# Shaping a nanobody against 5-hydroxyisourate hydrolase

How does a binder grip a surface that mixes oily side chains with histidines, charges and exposed backbone? Covering nonpolar groups pays, but polar groups stripped of water need new partners. This site on 5-hydroxyisourate hydrolase from *Deinococcus radiodurans* poses that problem.

Target sequence: MSGHPGLTTHVLDTARGKPAAGVRVQLCRVTGDTRTPVTEAVTNSDGRTDAPLIERGSLKQGTYELTFHVADYFKGFVAAADPPFLDVVTLRFTVGDTSGHYHVPLVMTPWSYSTYRGS

Starting nanobody: EVQLVESGGGLVQPGGSLTLSCAASGFTIDNSYMAWYRQAPGKKRELVAGILPGDRTTYMDSVKGRFTISRDNAKNSVYLQMNSLRAEDTAVYYCAAIYSKDDDEAFYWGQGTLVTVSS

Structure prediction before any mutation:
Amino acid sequence: MSGHPGLTTHVLDTARGKPAAGVRVQLCRVTGDTRTPVTEAVTNSDGRTDAPLIERGSLKQGTYELTFHVADYFKGFVAAADPPFLDVVTLRFTVGDTSGHYHVPLVMTPWSYSTYRGS
Amino acid sequence: EVQLVESGGGLVQPGGSLTLSCAASGFTIDNSYMAWYRQAPGKKRELVAGILPGDRTTYMDSVKGRFTISRDNAKNSVYLQMNSLRAEDTAVYYCAAIYSKDDDEAFYWGQGTLVTVSS
């Protein structure tokens, strides 16, 4: 149980029915109007990051913003608009229980997205 | 184990209709994204229609007004009603789900059902 990652993500491309490889992801901690970078990653072939965005034991209470560079991922895709409708997607969420695992996925097309917290 | 089993494909004339069915087992579809994809020979798989929890639907432009996705949670099944079929609708149609287990979501795929629209 103490081996669980603190914070993870997973990006799925529902327009093409596959994991979204190569999505740039940025995590910031938000305090008032200040955004402090925590980590940055690019999704791998499974649409995940090779390491958790926050490791076990490093998760802190607070407000976070997770930003996904969606338009860059869909560049050149025939169904994507020009200019793109979705540019970046930012998910703002809170962490209260630092002993848990926060998994914040993105399910997306060029024109829509969904996120959820499991269980 | 998660399984999706499609049925209802076949040979139909232009202007005809077919109903595709997808029976799911190993999970309940109530809270899953369910979708139909298709793959024509020599082409990449593409999203045809999707249905979210809460029954919001999306369709590719070329099928809007002709195809209807629906689900029946009591039968754990998803349907694609295809009307006014055209030759370009010829493809293998796949049922797909995004199902999350233990905060780990993935695409699950049926084996496909062939729809041929020909005079």

All structures and binding effects here come from prediction, not measurement. Numbering is sequential along each chain, with no antibody scheme. Substitutions are always in the binder, and each mutant is made from and compared with the current lead, the best design so far.

## T58→M/I98→H/F107→Q

In CDR3, I98 rests on target L12 and V107, and F107 covers L12, T14, G17 and K18. What if both turn polar while CDR2's T58, grazing target W111, becomes methionine?

Predicted binding is far weaker, with no reliable pose. Lost nonpolar packing is plausible, but no substitution can be singled out.

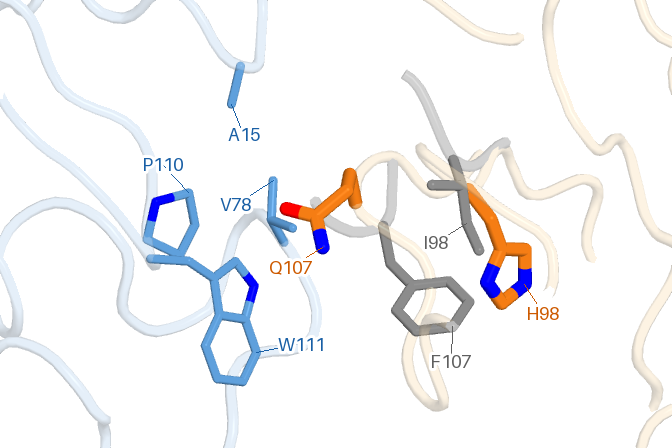
F107→Q and I98→H (old gray, new orange), with the old binder overlaid on the new pose near target A15, V78, P110 and W111 (blue). In every panel, a dashed line is a polar contact in that particular model; some don't hold up in repeat predictions, and the text doesn't count them.

## D103→Y

CDR3's D103 lies against target H103 and G118. What does tyrosine do here?

Predicted binding is about unchanged, so the starting design stays. The ring meets target H101 and H103 but leaves G118. Despite added packing by binder Y37, L52 and S100, the trade seems even.

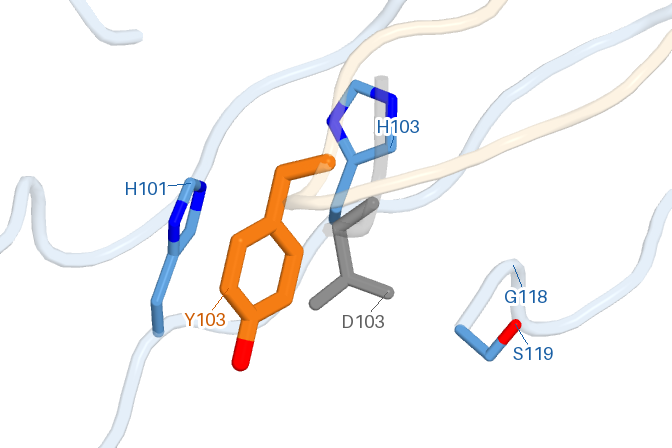
D103→Y beside target H101, H103, G118 and S119.

## D103→Y/D104→E/F107→H

What if that tyrosine comes with a longer acid at CDR3's D104, the salt-bridge partner of target R48, and histidine replacing F107 over target L12?

The mutant comes out far behind in the prediction. Its placement is uncertain, so contacts cannot explain why.

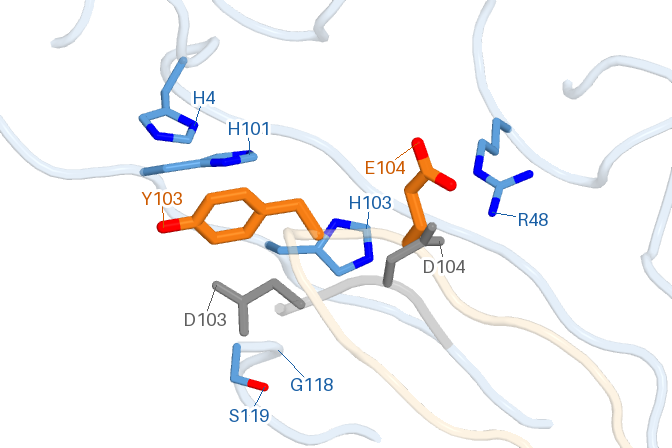
D103→Y and D104→E near target R48, H101 and H103.

## T58→E

T58 only brushes target W111. How does a longer, charged side chain fare?

Predicted binding is stronger, and this mutant becomes the current lead. E58 hydrogen-bonds to W111, suggesting that glutamate reaches a partner threonine cannot.

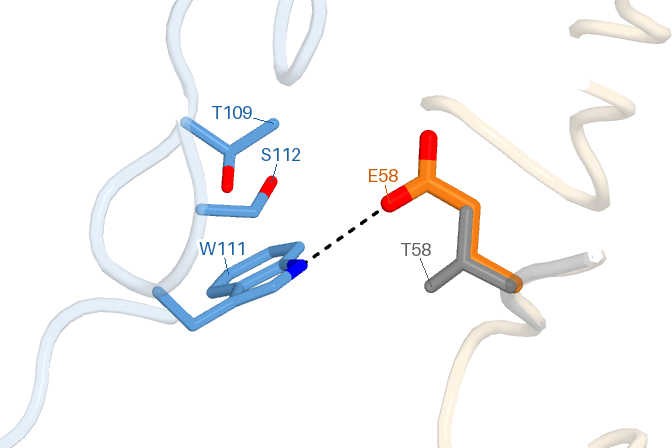
T58→E beside target T109, W111 and S112.

## I29→V/L52→Y/D104→N

CDR1's I29 has no lasting target contact, CDR2's L52 grazes target S114, and D104 pairs with target R48. What comes of changing all three?

The mutant comes out slightly ahead in the prediction, and all three carry forward. Y52 settles against S114, N104 holds R48 by a hydrogen bond instead of a salt bridge, and V29 remains uninvolved. The added packing may help, though its share is unknown.

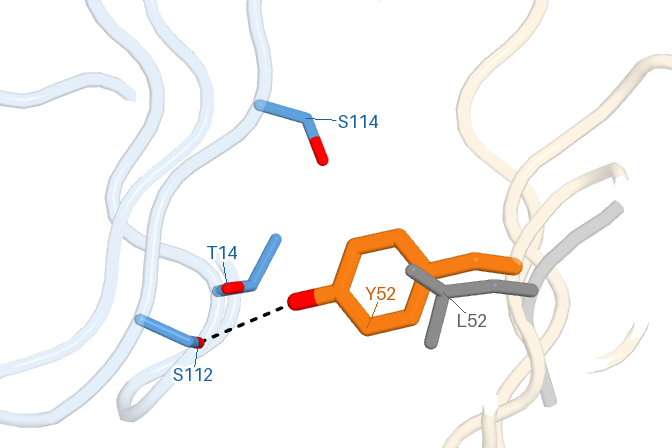
L52→Y beside target T14, S112 and S114.

## Y33→S/D102→L/D103→N

CDR1's Y33 leans on target T14, CDR3's D102 lacks a steady partner, and D103 now hydrogen-bonds to target H101, H103 and S119. What happens without the ring and both charges?

Predicted binding is much weaker. S33 loses T14, L102 skims S119, and N103 keeps several neighbours, while binder I98 leaves target V107. Reduced packing may contribute, but the effects are entangled.

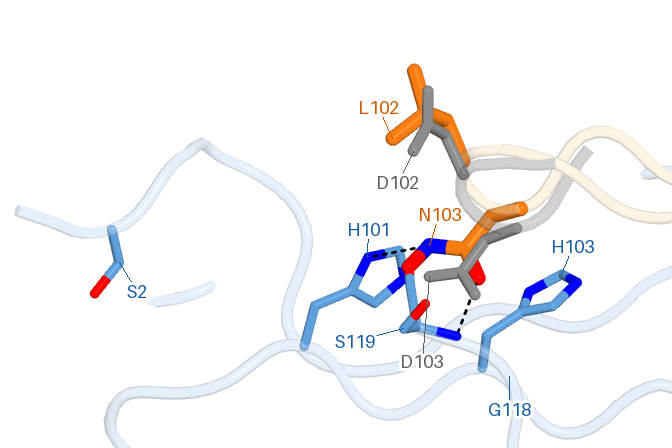
D103→N and D102→L near target H101, H103 and S119.

## D103→Y

With D103 bonded to target H101, H103 and S119 in the current lead, how does tyrosine compare?

This time the mutant is predicted to bind slightly more tightly, and Y103 is kept. It lies against target H101, H103, G118 and S119, with backbone hydrogen bonds to H103 and S119. A substitution's value apparently depends on the surrounding sequence.

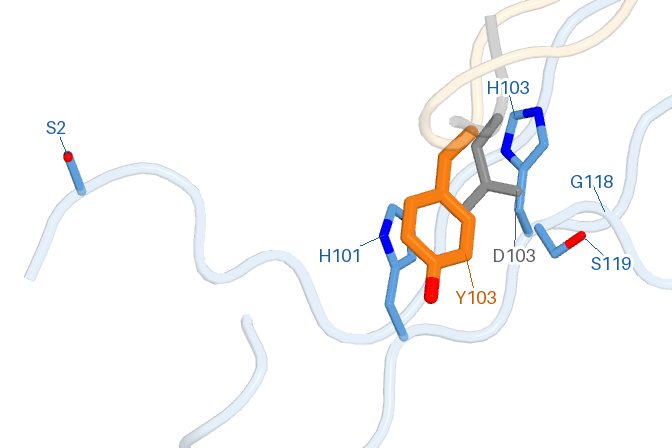
D103→Y among target S2, H101, H103, G118 and S119.

## P53→R

CDR2's P53 makes no sustained target contact. What does arginine bring?

The mutant falls far behind in the prediction. R53 reaches target Y116, but binder Y103 loses its backbone hydrogen bonds and framework L47 leaves target A15. Proline may hold a loop shape that seats the rest of the binder.

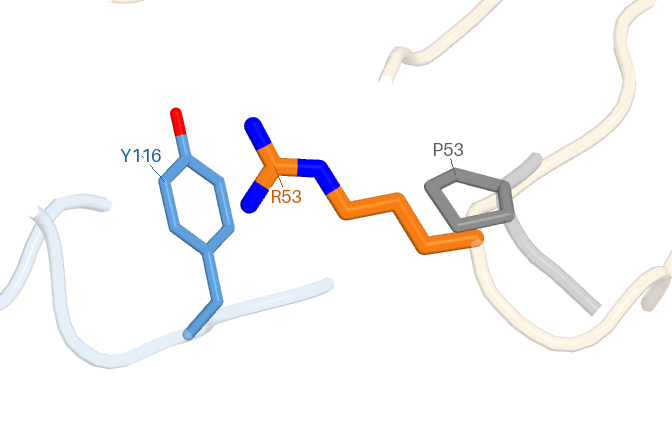
P53→R beside target Y116.

## E58→Q/D102→F/Y103→L

E58 now hydrogen-bonds to target S112, D102 skims S119, and Y103 sits against target H101, H103, G118 and S119. How do an amide and two oily side chains compare?

Predicted binding is far weaker. Q58 keeps the S112 bond and F102 hardly engages, while L103 still packs but loses the backbone bonds to H103 and S119. A shifted CDR3 may be responsible, though no substitution is isolated.

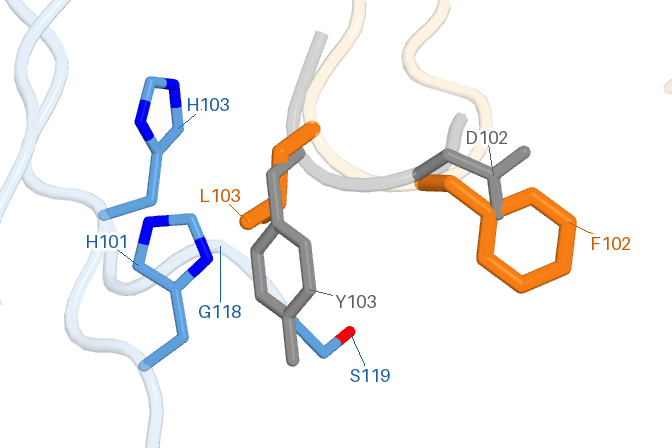
Y103→L and D102→F near target H101, H103, G118 and S119.

## E58→A

What if E58, bonded to target S112, is trimmed to alanine?

The mutant is predicted to bind more weakly. A58 has no stable partner, which, like the threonine comparison, suggests this position benefits from polar reach.

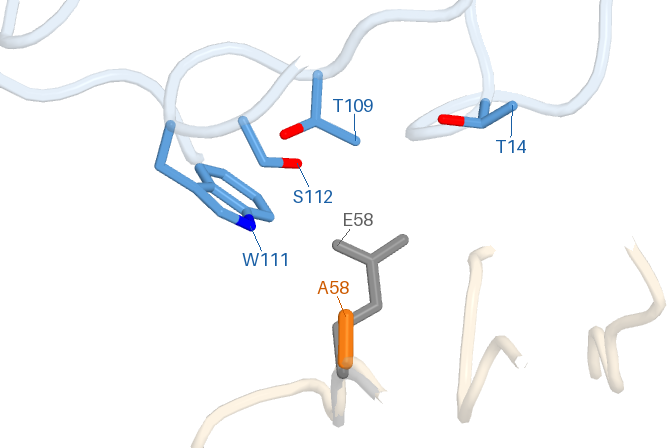
E58→A near target T14, T109, W111 and S112.

## I98→F/D102→T/F107→Q

I98 and F107 share target L12, while D102 brushes target S119. What if 98 gains a ring, 107 loses one, and 102 becomes threonine?

Predicted binding is much weaker, and no dependable pose emerges. F107→Q again accompanies a large loss, but crowding at 98 could also matter.

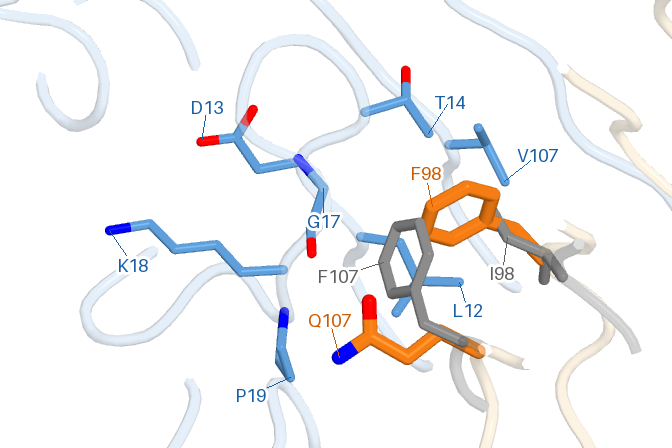
I98→F and F107→Q near target L12, T14, K18 and V107.

## Y33→N/Y103→Q/N104→W

Y33 touches target T14, Y103 adjoins target H101 and H103, and N104 bonds to target R48. What if both tyrosines become amides and the asparagine becomes tryptophan?

The mutant lands far behind in the prediction, without a trustworthy placement. Lost aromatic packing and added bulk are both possible causes.

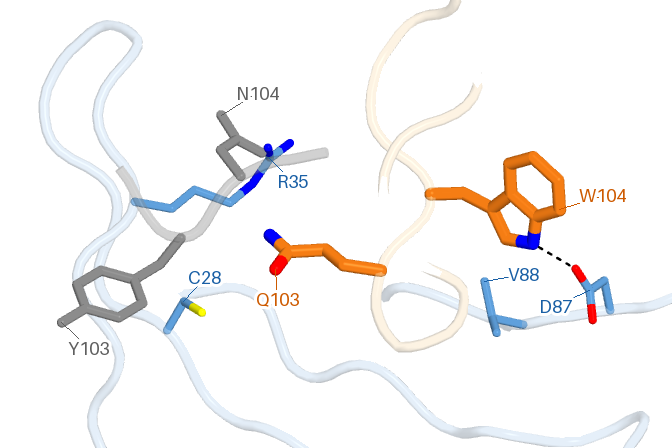
Y103→Q and N104→W, with the old binder overlaid on the new pose near target C28, R35, D87 and V88.

## F107→D

F107 covers target L12, T14, G17 and K18. What does aspartate alone do there?

Predicted binding is far weaker, and the pose becomes uncertain. A small charged group probably cannot cover this patch, and is costly to remove from water.

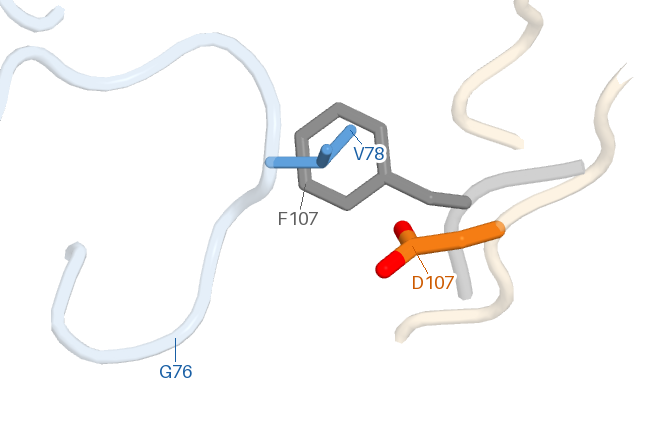
F107→D, with the old binder overlaid on the new pose near target G76 and V78.

## Y103→G

Y103 engages target H101, H103, G118 and S119, partly through its backbone. What happens without its side chain?

The mutant comes out behind in the prediction. G103 only grazes H103 and S119, so a side chain likely supplies packing and steadies the loop.

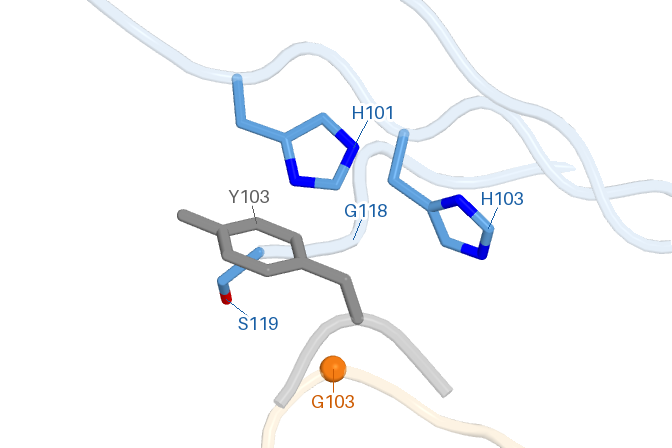
Y103→G beside target H101, H103, G118 and S119.

## E105→F

CDR3's E105 hydrogen-bonds to target H10, H103 and Y116 and touches L12 and P105. How does phenylalanine fare among these rings?

It is predicted to bind much more weakly. F105 contacts all five and keeps a backbone bond to H10, but the side-chain hydrogen bonds vanish. Packing apparently cannot compensate for leaving polar groups unpartnered.

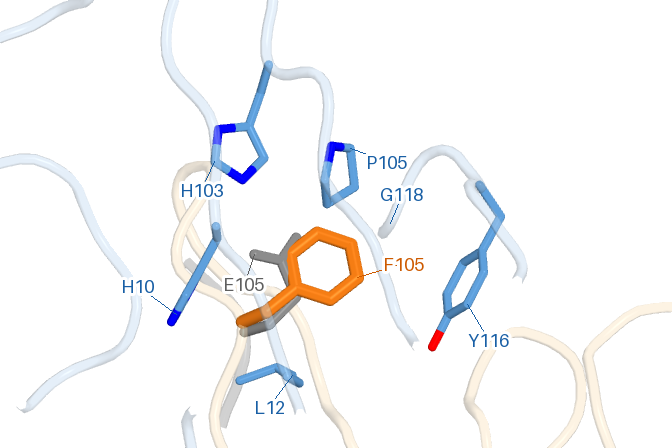
E105→F among target H10, L12, H103, P105 and Y116.

## N104→W/E105→F/F107→W

N104 bonds to target R48, E105 bonds to H10, H103 and Y116, and F107 covers L12. What do large aromatics at all three do?

Predicted binding is far weaker, with no settled pose. E105→F may suffice to explain this, leaving the tryptophans' effects unknown.

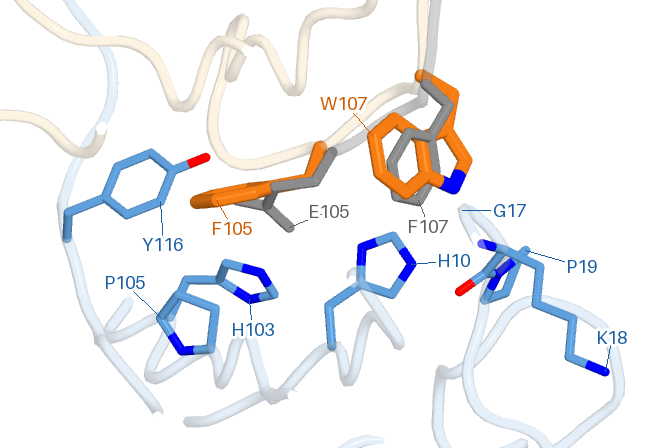
E105→F and F107→W near target H10, K18, H103 and Y116.

## F107→H

How does a smaller, polar ring compare with F107 over target L12, T14, G17 and K18?

The mutant is predicted to bind more weakly. H107 keeps all but K18, and binder E105 loses its hydrogen bond to target Y116. The loss is milder than with aspartate, suggesting that a ring preserves part of the fit.

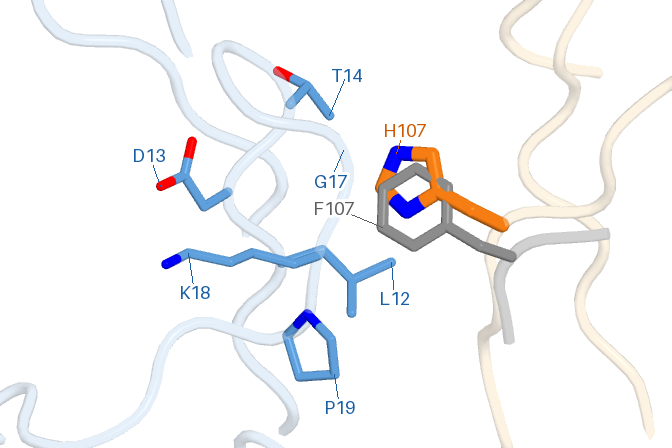
F107→H beside target L12, T14, G17 and K18.

## I29→V/L52→Y/T58→E/D103→Y/N104 from D104→N

The best design carries these five substitutions. It has a confidently modelled interface and is predicted to bind far more tightly than the start.

Final nanobody: EVQLVESGGGLVQPGGSLTLSCAASGFTVDNSYMAWYRQAPGKKRELVAGIYPGDRTEYMDSVKGRFTISRDNAKNSVYLQMNSLRAEDTAVYYCAAIYSKDYNEAFYWGQGTLVTVSS

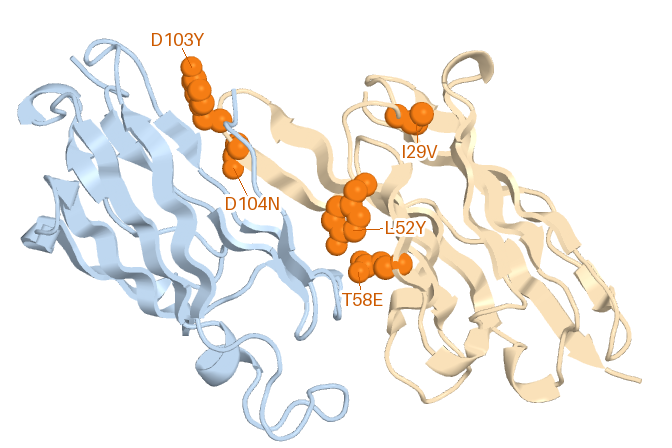
The final complex, with the target pale blue, the binder pale orange and the substituted side chains as orange spheres.

What does this target want? The predictions favor a CDR3 that pairs nonpolar cover with polar bonding: phenylalanine at 107, beside I98, over target L12, and glutamate at 105 facing target H10, H103 and Y116. They also favor glutamate at 58, reaching target W111 or S112, and, more modestly, tyrosine at 103. Binder Y52 and N104 have support only as a group with V29, while Y33 and framework Y37, L47 and W109 line the target loop from T14 to G17.

The predictions disfavor polar replacements at 107, phenylalanine at 105, very small residues at 58 or 103, and arginine in place of P53, where one new contact comes at the expense of established ones.